Student: The target is an inverting UDP-N-acetylglucosamine 4,6-dehydratase from Bacteroidota, possibly one domain of it: MKKILITGGTGFLGRALARKLKEQHHVILCGRNNYLNERVRKVLNCEVIPMDITNMDAVRETLSLTKPDVIIHAAATKYVHLAEQFPNECLDINIKGSQNIARAAIEQNVETVIGISTDKASAQTNSFYGLSKRVMEKLFLLMNDDTKTKFACVRFGNIAWSTGSVFPIWEKMLKENNNLIETTGAHMRRFIFSLDDAAKLVENCLIHIEHTKGKILCPEMKTVHMQDALDCFIELNGGNYKKIPARAGESIDEVMIDSYEVKSTSKIELGGESFFLVHNHTVENPIAEFVSTKNQENLDSSSLKKLLTFETDNIF

The starting minibinder has 64 residues: MTKEEYIKKLEELGKEYDIDEELLDLFKKGVKEHSEEEVNKQLIPIIDIMADIYKEYLKRKLKR

Predicted complex (target, then binder):
């Protein structure tokens, strides 16, 4: 049994982690939103502590009082487009907040810190959001080398039904826009997996920390063609759709592991599942090529249908 | 500062703090693809924190 503190713990991923981990661990959730904190505390029956990660004194106080064994750092700017509009908030939360967590964890001799990263951190992105997450990855990996605290990151694509993501937006459009989805991205390919899979990934990173420390753990994610997702969504929910012109700057494909990372990336089996492991050095048996929605297998239709079948929690 | 001056700053920081070439290339791309105003207001603060992270890392390595 460990004491696990989750920054951003009242959010979509944090709540799933709390449900999964509280069976065997003492889970403490941290969040900034008092209303959401209270709701999550009641529904999940978990300890929830208000904490602003951009305030170093608050971080130090919380860690001193709680003395966690493990920190799962999931707090981040929620939306990529908001990061481009409000870059100071992106800087404060995604980088300075992460730096505060890393420093306080080392000061308190926290055993393990796991950072939550994104495929947007790949070398193909030049967005402020993506750059901020890349800096967070480097921060955590560098901190691992010379401290007793073990640092690792997980990097993954989209979580199906995440707040503000495409599936909730489609659902809202059917209800509010005359049973019609207007979409820009049907031609796009994305890495999407379930909330349960995301929580399992983070748990695997923690369980196997002796393999993942100082590295980035990436799942083998399959490609979702958004046209297929849209067709399946309509089949399940009814309605119609209309394609509208794409906004400039949106990529057709995503990159999980860029070409710069290929020589530093190995495959590993953890708990009977296969993962990519990004090292800070060249490895003996690297993967053969970059990992992108261009070159990963498509998700089969039964799995896609399961992905589109969402089980809501009682928080919303 | 001009974009050329920022690229030179990145190269100097990379040498001084042994910053990964891959990360430097990402920031150079960021400088090239944004306006000077955006670089000054948004990208430079990120570059400064990145340099501080590597500087702190090097200090720890030297203490050992």
């Amino acid at each position: 049994m460990k004491k696990i503190l989750i920054t951003g713990g009242t959010g979509f991923l944090g709540r799933a982690l709390a449900r999964k981990l509280k069976e065997q661990h003492h889970v403490i959730l941290c969040g900034r939103n008092n209303y959401l904190n209270e709701r999550v505390r009641k529904v999940l029956n978990c300890e929830v502590i208000p904490m602003d990660i951009t305030n170093m004194d608050a971080v130090r106080e919380t860690l001193s009082l709680t003395k966690p064994d493990v920190i799962i750092h999931a707090a981040a700017t929620k939306y990529v487009h908001l990061a481009e509009q409000f870059p100071n908030e992106c800087l404060d939360i995604n980088i300075k907040g992460s730096q505060n967590i890393a420093r306080a964890a080392i000061e308190q001799n926290v055993e393990t810190v796991i950072g939550i990263s994104t495929d947007k951190a790949s070398a193909q992105t030049n967005s402020f959001y993506g750059l901020s997450k890349r800096v967070m990855e480097k921060l955590f990996l560098l901190m691992n080398d010379d401290t007793k605290t073990k640092f690792a990151c997980v990097r993954f694509g989209n979580i199906a039904w995440s707040t503000g993501s495409v599936f909730p937006i489609w659902e809202k459009m059917l209800k509010e826009n005359n049973n019609l989805i207007e979409t820009t991205g049907a031609h796009m390919r994305r890495f999407i997996f379930s909330l349960d899979d995301a929580a399992k990934l983070v748990e695997n990173c923690l369980i196997h920390i002796e393999h993942t420390k100082g590295k980035i753990l990436c799942p083998e994610m399959k490609t979702v063609h958004m046209q297929d997702a849209l067709d399946c969504f309509i089949e399940l929910n009814g309605g119609n759709y209309k394609k509208i012109p794409a906004r400039a700057g949106e990529s057709i494909d995503e990159v999980m592991i860029d070409s710069y990372e290929v020589k530093s990336t190995s495959k590993i089996e953890l708990g009977g599942e296969s993962f990519f492991l990004v090292h800070n050095h060249t490895v003996e048996n690297p993967i053969a090529e970059f990992v992108s929605t261009k070159n990963q297998e498509n998700l089969d239709s039964s799995s896609l249908k399961k992905l589109l079948t969402f089980e809501t929690d009682n928080i919303f | 500062m001009t974009k050329e001056e920022y690229i030179k700053k990145l190269e100097e920081l990379g040498k001084e703090y042994d910053i990964d070439e891959e990360l430097l290339d990402l920031f150079k791309k960021g400088v090239k693809e944004h306006s000077e105003e955006e670089v000054n207001k948004q990208l430079i603060p990120i570059i400064d924190i990145m340099a501080d992270i590597y500087k702190e890392y090097l200090k720890r390595k030297l203490k050992r």

Where do they meet?

Tutor: Binder helices 2 and 3 cover a mostly helical site. The target offers nonpolar L91, I95, F128, L131, V135, L139 and L142, a loop from S122 to N126, and charged R103, R134, K138 and D146. Every structure and binding outcome here is predicted rather than measured.

Student: What does Q42H do in the first round?

Tutor: It gives a better predicted binder, which becomes the working design. On helix 3, histidine lies against target P87 and F128, as glutamine does, so those contacts don't explain the gain. Elsewhere, binder L26, K29 and E33 pick up target T125.

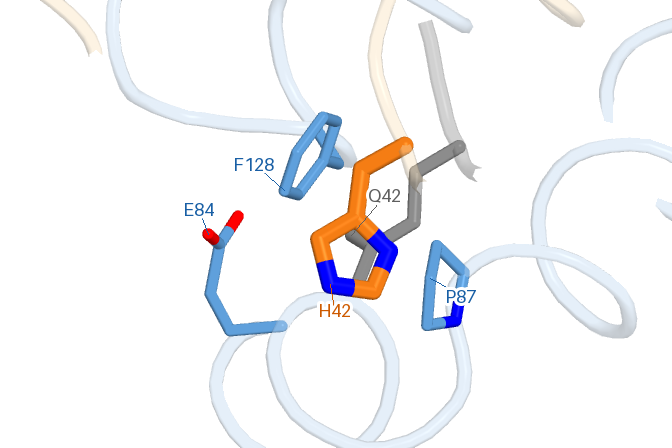
Q42H beside target E84, P87 and F128, with the old side chain gray, the new one orange and target residues blue. The close-ups each come from a single predicted structure, whose polar contacts are dashed; the text follows the consensus of the predictions, so the two can differ.

Student: What about I46K?

Tutor: Predicted binding is much weaker, so isoleucine stays. From helix 3 it touches target L91, I95 and F128, whereas the lysine variant cannot be placed reliably. Burying a charge in that oily patch is probably costly.

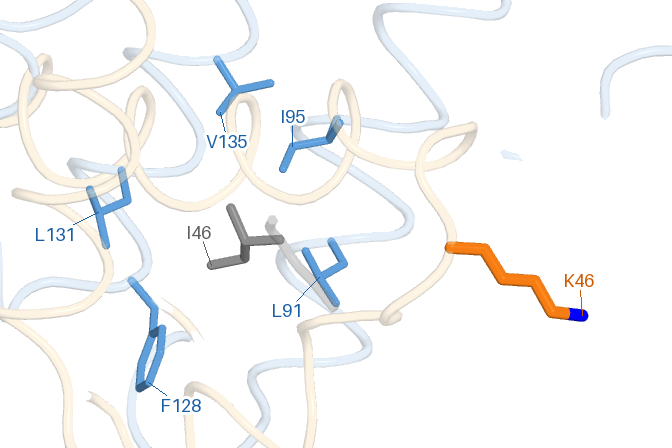
I46K laid onto the earlier design's pose, with target L91, I95 and F128.

Student: And E22F?

Tutor: That is a far poorer predicted binder, and it is dropped. E22 on helix 2 forms salt bridges with target R134 and K138 and rests against Y260. Phenylalanine cannot pair with those charges, which may be why the variant has no dependable binding position.

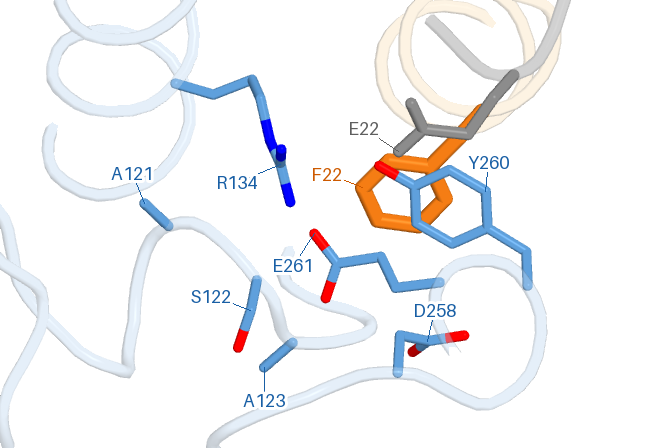
E22F near target R134, D258, Y260 and E261.

Student: How does P45V/Y54M fare?

Tutor: Predicted binding is far weaker, and neither mutation is kept. In the working design's helix 3, P45 meets target L91 and Y54 meets target L142. The variant's placement is uncertain, and either mutation could be responsible.

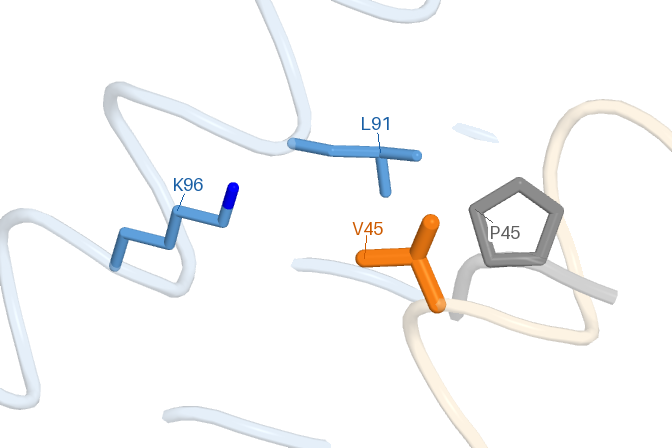
P45V with target L91 and K96.

Student: What happens with L26Q/Y57H?

Tutor: Predicted binding is much stronger, and both join the working design. On helix 2, glutamine retains leucine's contacts with target L131 and R134 while adding hydrogen bonds to the backbone of S122 and T125. An amide plausibly suits that loop's available polar groups. On helix 3, histidine keeps tyrosine's contact with target L142 but hydrogen-bonds to D146 instead of D145. Neither mutation can take the credit alone.

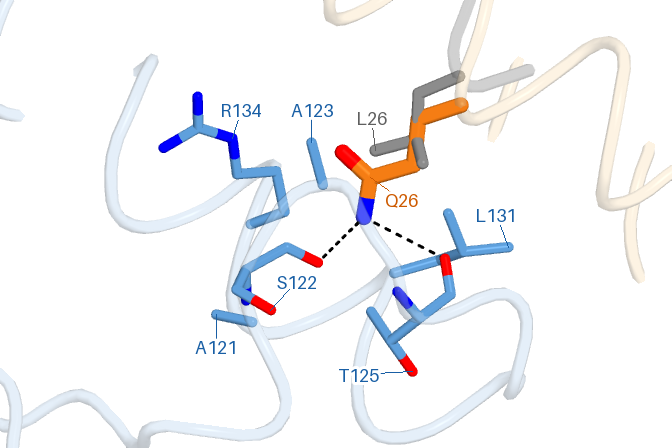
L26Q among target S122, T125, L131 and R134.

Student: What does G30A do?

Tutor: It makes a better predicted binder and is carried forward. Glycine on helix 2 only grazes target N126, and alanine grazes both N126 and L131. Binder H34 gains a hydrogen bond to the target's N126 backbone but loses one to E84. With so little direct contact, alanine may help by steadying the helix.

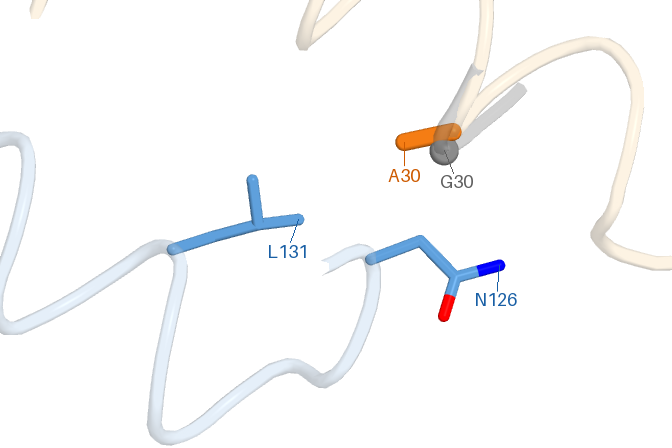
G30A beside target N126 and L131.

Student: And the round with I46Y/D52Q?

Tutor: Predicted binding is stronger, so the working design takes both. Tyrosine preserves isoleucine's contacts with target L91 and I95, also reaches P87, F128 and S132, and hydrogen-bonds to the backbone of P87 and L91. A ring with a polar tip seems suited to this patch. Further along helix 3, D52 has no steady partner, while glutamine just brushes target Q99 and R103. The contacts point toward tyrosine, but its effect isn't isolated.

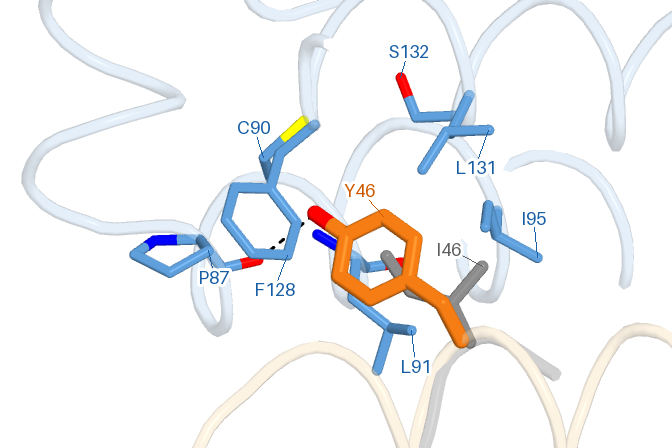
I46Y among target P87, L91, I95, F128 and S132.

Student: What about Y46R?

Tutor: It is a much poorer predicted binder, so tyrosine remains. Arginine still lies along target L91 and I95 but loses the backbone hydrogen bonds and the contacts with P87, F128 and S132. Together with the lysine result, this suggests that the patch disfavors positive charge.

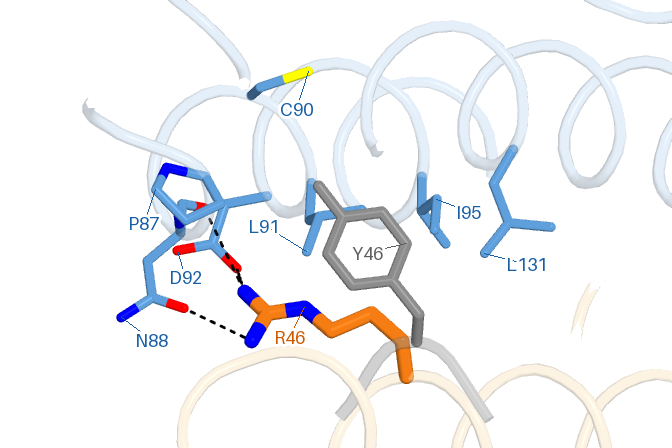
Y46R with target P87, L91 and I95.

Student: How does Q26I/L43I compare?

Tutor: Predicted binding is about the same, and the working design stands. Isoleucine at 26 gives up glutamine's hydrogen bonds and touches only target A123. At 43, on helix 3, either side chain meets target F128. Binder E22 gains a salt bridge to target R134, which might compensate, but glutamine's bonds appear dispensable.

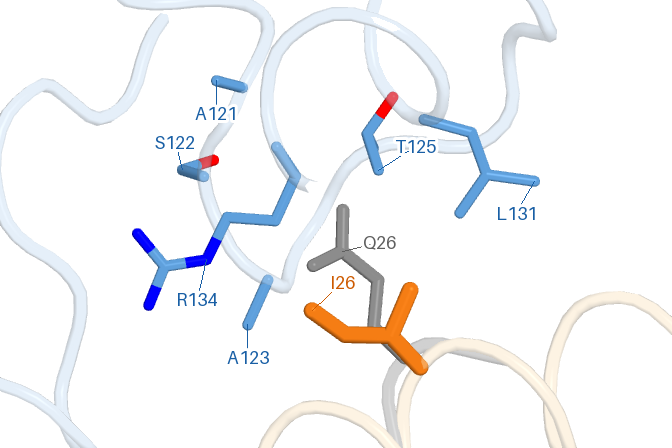
Q26I near target S122, A123, T125 and R134.

Student: And Q26M/I49V?

Tutor: This pair leaves predicted binding essentially unchanged and isn't adopted. Methionine lacks glutamine's hydrogen bonds but nestles against target S122, A123, L131 and R134. On helix 3, valine keeps target I95 and trades K96 and Q99 for L91. Both positions seem tolerant, although opposing effects could cancel.

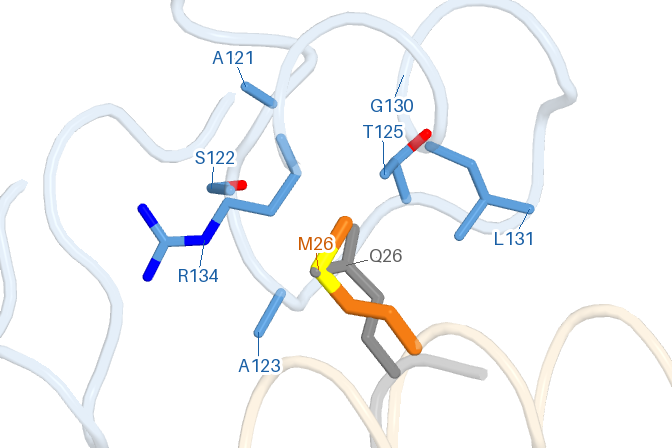
Q26M beside target S122, A123, L131 and R134.

Student: What does I49L do?

Tutor: It is a comparable predicted binder, so isoleucine stays. Leucine holds on to target I95 and K96 and exchanges Q99 for L91. Similar nonpolar bulk probably does a similar job.

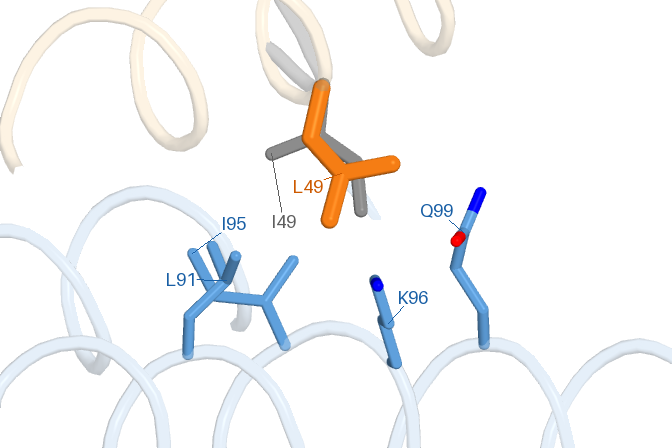
I49L with target L91, I95, K96 and Q99.

Student: What about L43M?

Tutor: Predicted binding holds level, and leucine is retained. Methionine adds target L131 to the existing F128 contact. Losses elsewhere, including the hydrogen bond from binder Q26 to target T125, may offset that.

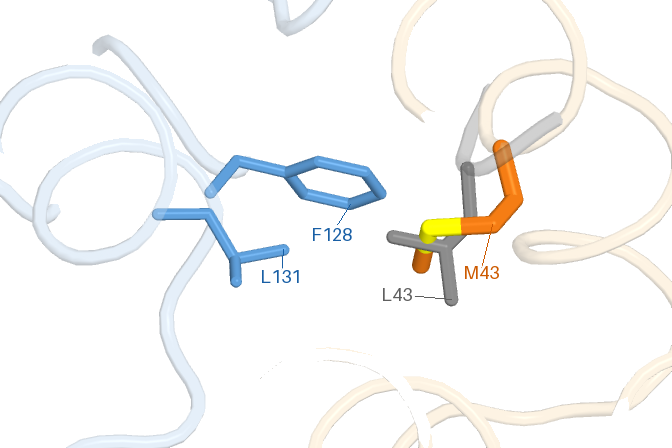
L43M next to target F128 and L131.

Student: How does I53Y turn out?

Tutor: It gives a far poorer predicted binder and is set aside. Isoleucine on helix 3 rests on target L139. Tyrosine keeps that contact, reaches M143 and hydrogen-bonds to Q99 and R103, so its own contacts don't explain the drop. Its bulk may disturb the wider fit, since binder Q26 loses its bond to target T125 and binder Y46 no longer presses against target P87.

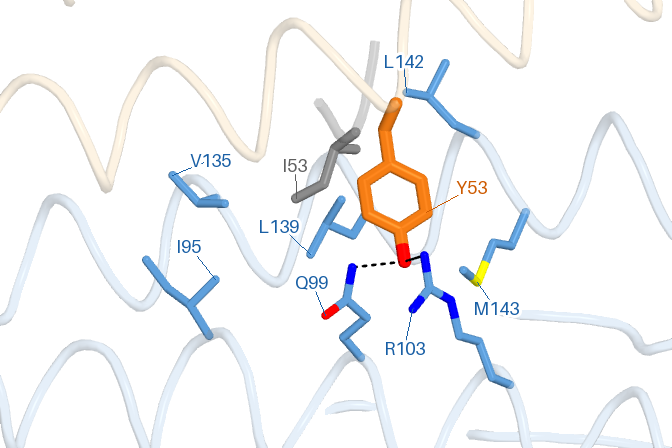
I53Y among target Q99, R103, L139 and M143.

Student: And Q26K/Y54H?

Tutor: Predicted binding is much weaker, so both are discarded. In the working design, Q26 bonds to the target's loop and R134, while Y54 leans on target K138 and L142. The variant yields no trustworthy arrangement to compare. Lysine might be repelled by target R134, or histidine might cover L142 poorly. Both variants that replace Y54 fare badly, though each carries another mutation.

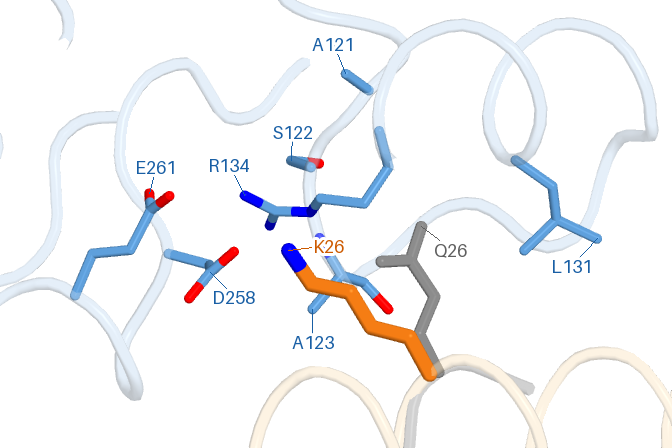
Q26K laid onto the earlier design's pose, with target S122, L131 and R134.

Student: What happens with F27Y/K41Y?

Tutor: The result is a much poorer predicted binder, and the working design stays as it is. On helix 2, Y27 keeps phenylalanine's contacts with target L131 and V135 and adds a hydrogen bond to the L131 backbone. Position 41, on helix 3, only skims target N88 either way. Burying the Y27 hydroxyl may cost more than its bond repays, but the contacts don't settle the cause.

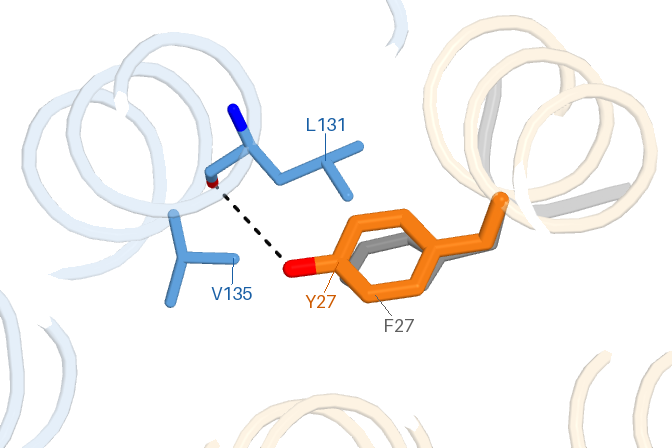
F27Y beside target L131 and V135.

Student: Which design is best overall?

Tutor: The one carrying L26Q/G30A/Q42H/I46Y/D52Q/Y57H, a far better predicted binder than the start, with a confidently modelled interface: MTKEEYIKKLEELGKEYDIDEELLDQFKKAVKEHSEEEVNKHLIPYIDIMAQIYKEHLKRKLKR

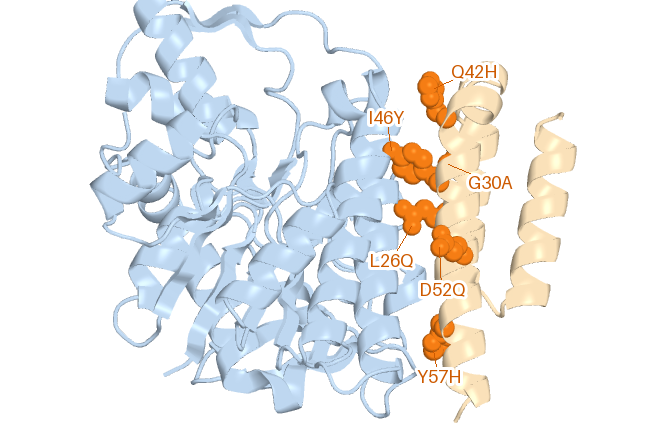
The whole final complex, with the target pale blue, the binder pale orange and side chains that differ from the start as orange spheres.

Student: So what does this target want from a binder?

Tutor: The predictions favor a nonpolar core, with binder F27, L43, M50, I53 and Y54 covering target F128, L131, V135, L139 and L142. At binder position 46 they favor tyrosine, adopted alongside Q52, which combines ring packing with backbone hydrogen bonds. Histidine is preferred to glutamine at 42, and alanine to glycine at 30.

Around the core they favor complementary polar groups: binder D20 and E22 facing target K138, binder E56 facing target R103, and binder H57 and R60 facing target D146. Binder Q26 suits the target's loop, although variants with isoleucine or methionine do about as well. Positions 43 and 49 accept similar nonpolar side chains.

The predictions argue against positive charge at 46, phenylalanine at 22 and tyrosine at 53, and against the pairs P45V/Y54M, Q26K/Y54H and F27Y/K41Y. An added hydrogen bond does not by itself mean stronger predicted binding.